# A minibinder against a Vibrio GGDEF domain

The target, from a Vibrio GGDEF domain-containing protein: RLSSRFYAMYTELDSTYQRTKTLAEYDHLTKLANRRQFQVQAEKTLLETPRNSHIWVLYIDLDNFKYVNDKYGHQIGDSLLVSFAEHVRRLCEAFNQQHYTYSLAARLSGDEFAIMLCAPSRKVDCATQFAQRLLDPMQKQDNSPLGHFPITASIGIATYPEDGQQIEKLLLNADTAMYQAKNAGKN

The starting 64-residue minibinder: MTKEEKLDRALELIREYARDKFATGIIAKRKDGKRYIYVVTRDGELEFEIEEDGDEVRLRLRRR

The site combined a target strand, around A153 to I157, with neighbouring helices. The binder's first strand paired with it through backbone hydrogen bonds, while the binder's first helix lay against target Q180 and A184. Residues numbered above 64 always belong to the target.

All structures and binding outcomes here were computed, and none was measured experimentally. Each round mutated the best design so far, called the parent, and was compared with it.

## 1. D8->T + T24->L

Computed binding went up, and this variant became the parent. In the first strand, leucine gave up threonine's hydrogen bond to Q139 but still packed against M138 and Q139, while binder I27 lost contact with L135. Helix position 8 only grazed A184 and G185, before and after. A larger nonpolar side chain plausibly suited the methionine, though neither mutation was tested alone.

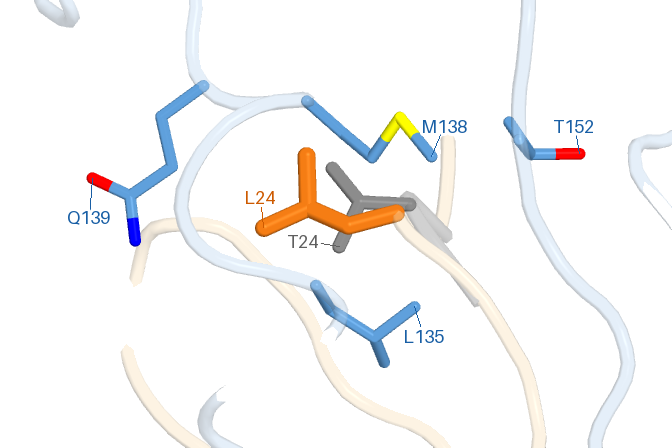
T24->L beside target L135, M138 and Q139, with the old side chain gray, the new one orange and target residues blue. These views use one predicted model apiece and draw its polar contacts as dashes; the text counts only contacts that most of the models share.

## 2. L24->R

Predicted affinity was essentially unchanged, so the parent stayed. Arginine kept leucine's contacts, reached L135 and hydrogen-bonded to the backbone of M138. Its long aliphatic stem could apparently stand in for leucine, but the extra contacts brought no net benefit.

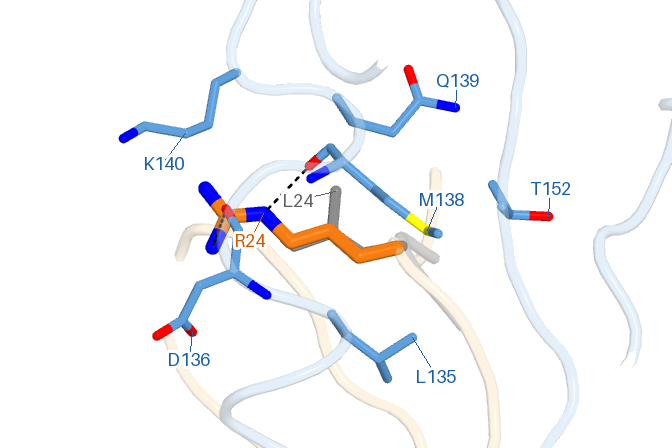
L24->R with target L135, M138 and Q139.

## 3. R15->W + L24->Q + I26->S

Computed binding fell sharply, and the variant was dropped. No reliable bound arrangement emerged. In the parent, helix residue R15 had hydrogen-bonded to the backbone of A184, L24 had rested on M138, and I26 had packed against S154, A181 and K182. Any of the three mutations could have been responsible.

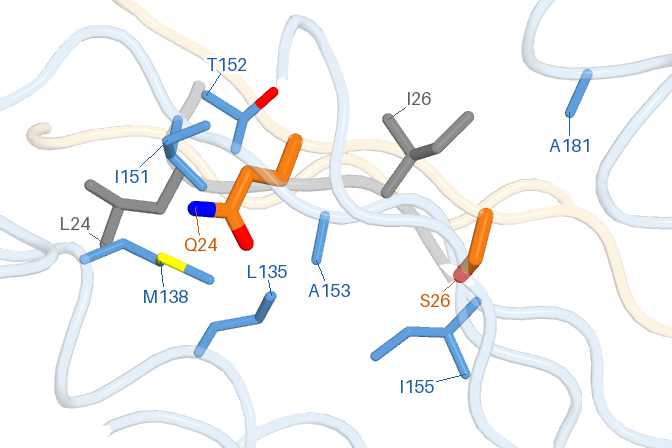
L24->Q + I26->S, laid onto the parent's pose, near target M138, A153, I155 and A181.

## 4. R15->S + L24->I + A28->W

Predicted affinity decreased, and the parent was retained. Serine lost arginine's contacts with A184 and K186, whereas isoleucine preserved those of leucine. Tryptophan maintained the strand pairing with I155 and I157 but leaned on M178 and A181 instead of A177, and binder I26 came away from S154 and A181. Both the shortened helix side chain and the bulky ring were plausible causes.

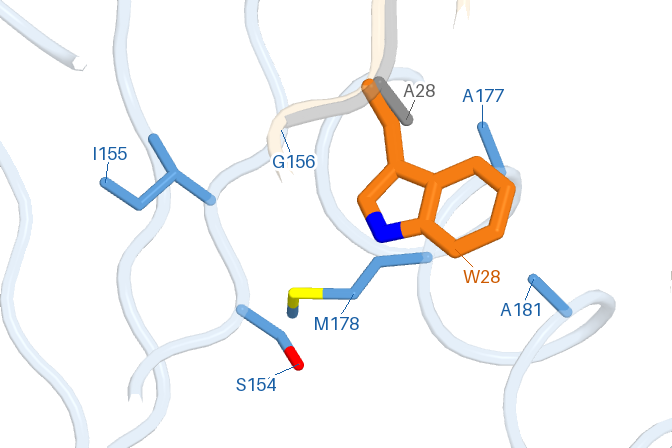
A28->W among target I155, A177, M178 and A181.

## 5. I27->L

This mutation sent computed binding steeply down and was discarded. From the middle of the first strand, isoleucine had packed against A131, Q132, I155 and I157, where target helix met target strand. Leucine no longer reached I157. Since the two are isomers, shape probably mattered: isoleucine branches at its beta carbon, which also favors strand geometry.

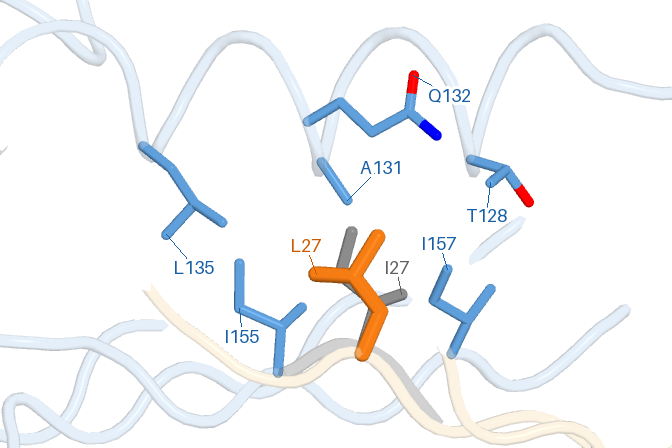
I27->L against target A131, Q132, I155 and I157.

## 6. G25->V

Predicted affinity decreased greatly, so glycine stayed. It had lain in the paired strand, in only faint contact with L135, T152 and A153, and with valine the binder could not be placed with confidence. Glycine's lack of a side chain may have let the strands approach closely.

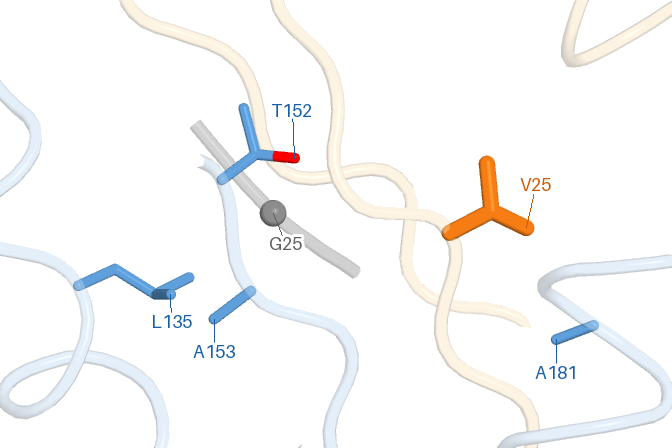
G25->V, laid onto the parent's pose, near target L135, T152 and A153.

## 7. K29->E

Computed binding went down, and the mutation was rejected. Glutamate, late in the first strand, still hydrogen-bonded to T128 and touched I157, but lysine's salt bridge to D125 disappeared. Binder I26 also lost some packing. Replacing an attractive charge pair with neighbouring acids was the likely cost.

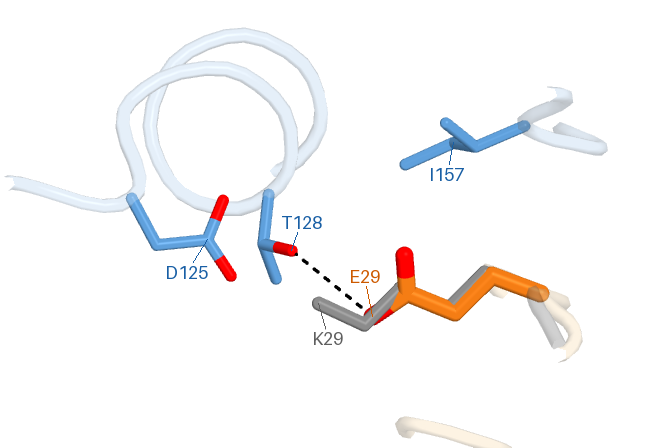
K29->E with target D125, T128 and I157.

## 8. I26->T

Predicted affinity increased, making this variant the parent. Threonine kept the backbone bonds to A153 and I155 and the packing on A181, while releasing S154 and K182. The binder's helix settled differently: L11 reached N183, I14 met A184, and R15 now bonded to A184 through its own backbone. Binder E12 left G185, and K29 left I157. A smaller, still beta-branched residue may have preserved the strand while making room for the helix.

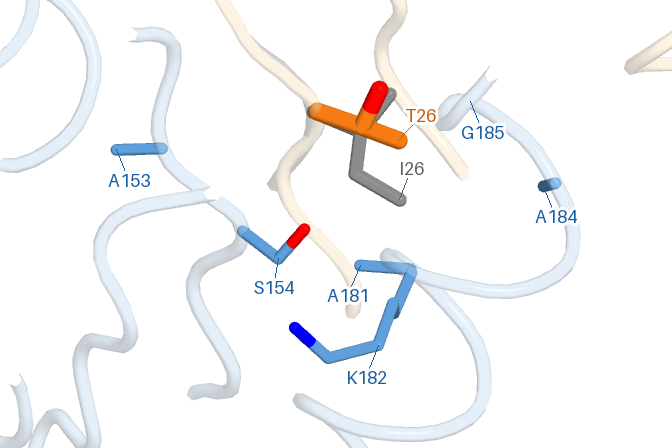
I26->T near target A153, S154, A181 and K182.

## 9. I27->L

On the new parent, computed binding again dropped sharply, and isoleucine was kept. Leucine missed I157 as before, and this time binder L24 also lost its packing on M138 and its backbone bond to A153. The repeated result strengthened the case for a close fit at position 27.

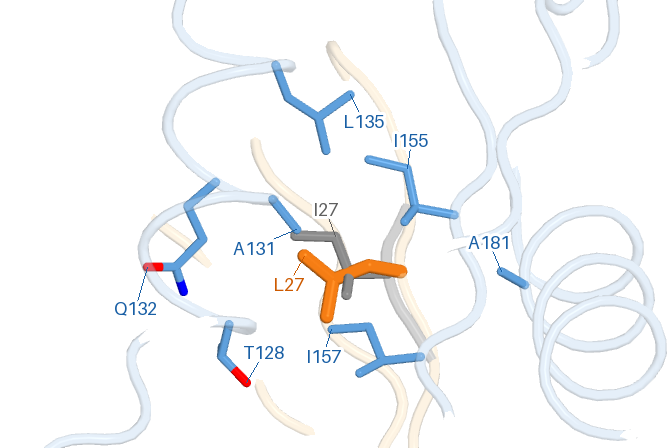
I27->L among target A131, Q132, L135, I155 and I157.

## 10. R15->V + V40->R

A large decrease in predicted affinity left the parent in place. Valine at 15 lost hold of A184, and binder L11, I14 and T26 each shed packing. In the second strand, R40 still touched L135 and added a salt bridge to D136 and a hydrogen bond to the backbone of Q132. These gains may have been outweighed by the disturbed helix, although the mutations were not separated.

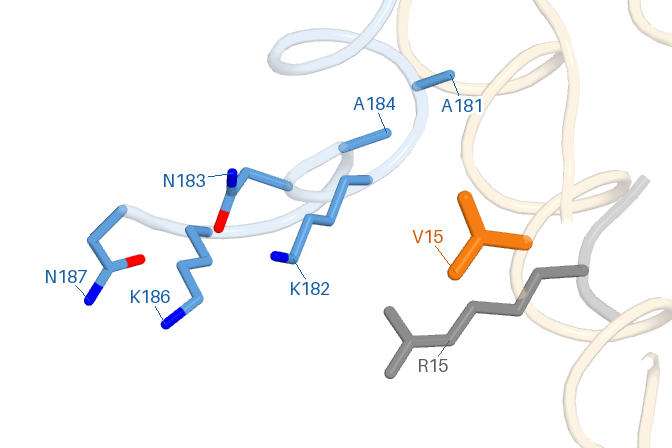
R15->V beside target A181, N183, A184 and K186.

## 11. L7->I

Computed binding hardly moved, and the mutation was not adopted. Leucine in the first helix had only brushed Q180, and isoleucine made no lasting contact. So peripheral a position probably had little to lose.

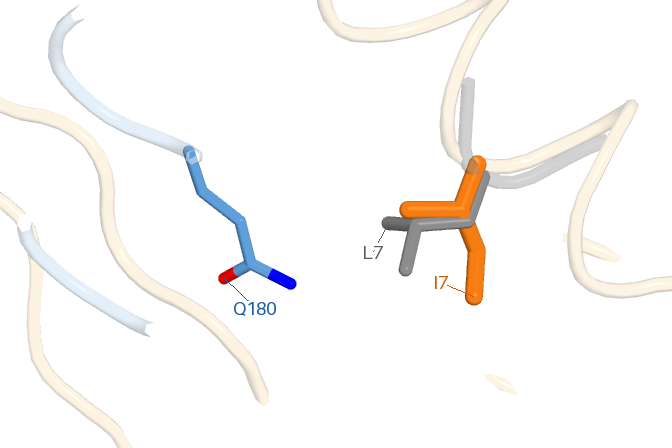
L7->I near target Q180.

## 12. L24->V

Predicted affinity fell far below that of the parent, which was kept. No dependable pose remained. Valine may have been too short to reproduce leucine's packing on M138 and Q139. However, the similarly sized threonine had held a pose in the starting design, perhaps helped by its bond to Q139, so size alone was an incomplete explanation.

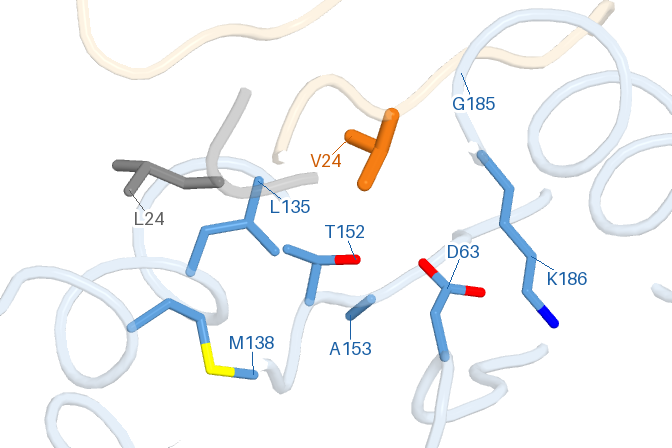
L24->V, laid onto the parent's pose, near target L135, M138 and A153.

## 13. L24->N

Computed binding went down heavily, and leucine stayed. The bound arrangement was again uncertain. Asparagine resembles leucine in outline but ends in a polar amide, and it lacks the long stem of the tolerated arginine. It probably offered M138 too little nonpolar surface.

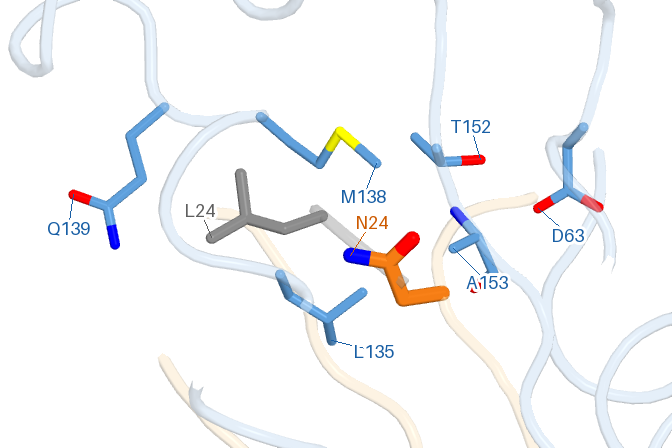
L24->N, laid onto the parent's pose, near target L135, M138 and Q139.

## 14. R15->K + R19->Q + L24->I

The variant showed a steep decrease in predicted affinity and was set aside. It had no trustworthy pose from which to read contacts. In the parent, R15 had rested on A184, helix residue R19 had skimmed N187, and L24 had packed on M138. Lysine preserved the charge at 15, and isoleucine at 24 had allowed a pose in round 4, so the cause remained unresolved.

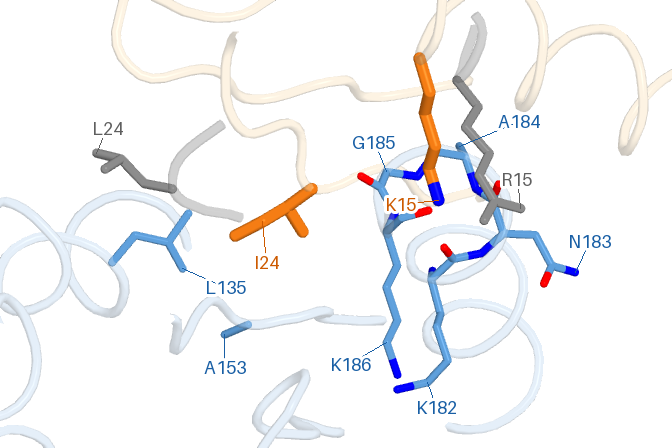
R15->K + L24->I, laid onto the parent's pose, with target L135, A153, A184 and K186.

## 15. R15->H + K29->N

Computed binding declined greatly, and the parent stood. No convincing complex was found. Asparagine removed the charge that had paired with D125, while histidine replaced the long side chain lying against A184. Weakening both the helix and the strand contacts may have undone the pose.

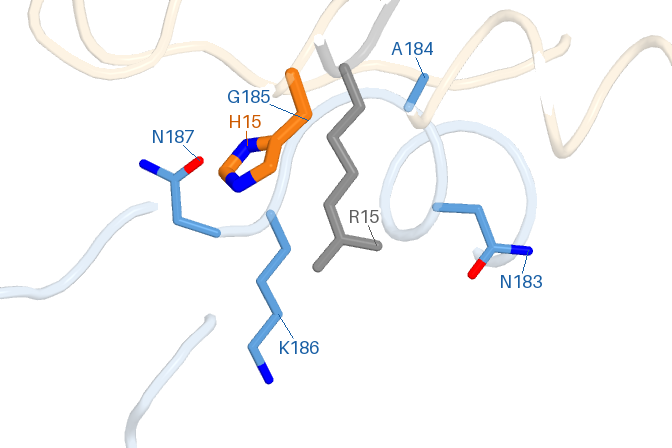
R15->H, laid onto the parent's pose, beside target N183, A184 and K186.

## 16. F22->D + A23->V + K29->R

Predicted affinity increased, and all three mutations were carried forward. Arginine retained lysine's salt bridge to D125 and hydrogen bond to T128, added a bond to T159 and packed on I157. Binder K31 also came against D125. In the loop, position 22 still had no persistent target contact, and position 23 only skimmed T152. Arginine's reach and multiple hydrogen-bond donors offered the clearest explanation, but the loop mutations could have contributed.

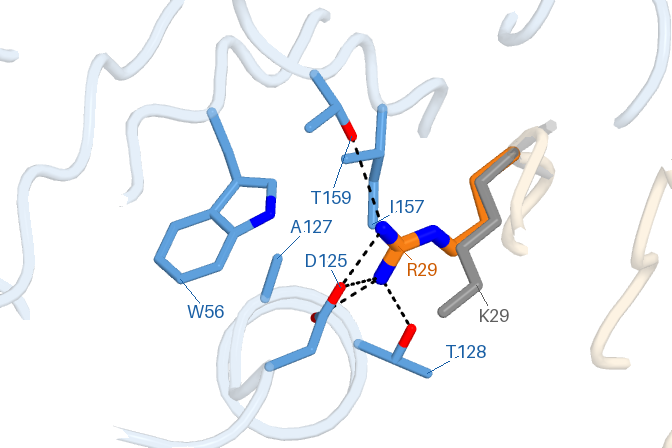
K29->R with target D125, T128, I157 and T159.

## The resulting design

The best design overall came from round 16: MTKEEKLTRALELIREYARDKDVLGTIARRKDGKRYIYVVTRDGELEFEIEEDGDEVRLRLRRR

It carried D8->T + F22->D + A23->V + T24->L + I26->T + K29->R. Its computed binding was far above that of the start, and its interface was predicted with confidence.

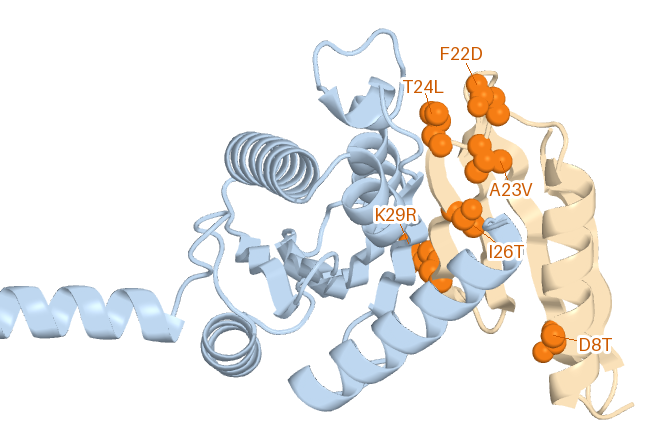
The final complex, with the target pale blue, the binder pale orange and side chains differing from the start as orange spheres.

## What the predictions favored

The predictions favored a binder strand paired, through positions 24, 26 and 28, with target A153, I155 and I157. Position 24 did best with leucine or arginine against M138, while valine and asparagine fared badly. Glycine was preferred to valine at 25, threonine to isoleucine at 26, and isoleucine to leucine at 27. Alanine remained at 28, where tryptophan was tried only in combination. Position 29 called for a positive side chain facing D125, with arginine also reaching T159.

Around this strand, binder L11, I14 and R15 covered A184, R35 bonded to Q180, Y38 and V40 packed on T128 and L135, and E45 bonded to Q132. Every variant replacing R15 lowered predicted affinity, though always alongside other mutations, so keeping it was the cautious choice. The changes most clearly disfavored were added bulk at 25, altered branching at 27, a short substitute for leucine at 24 and an acid opposite D125.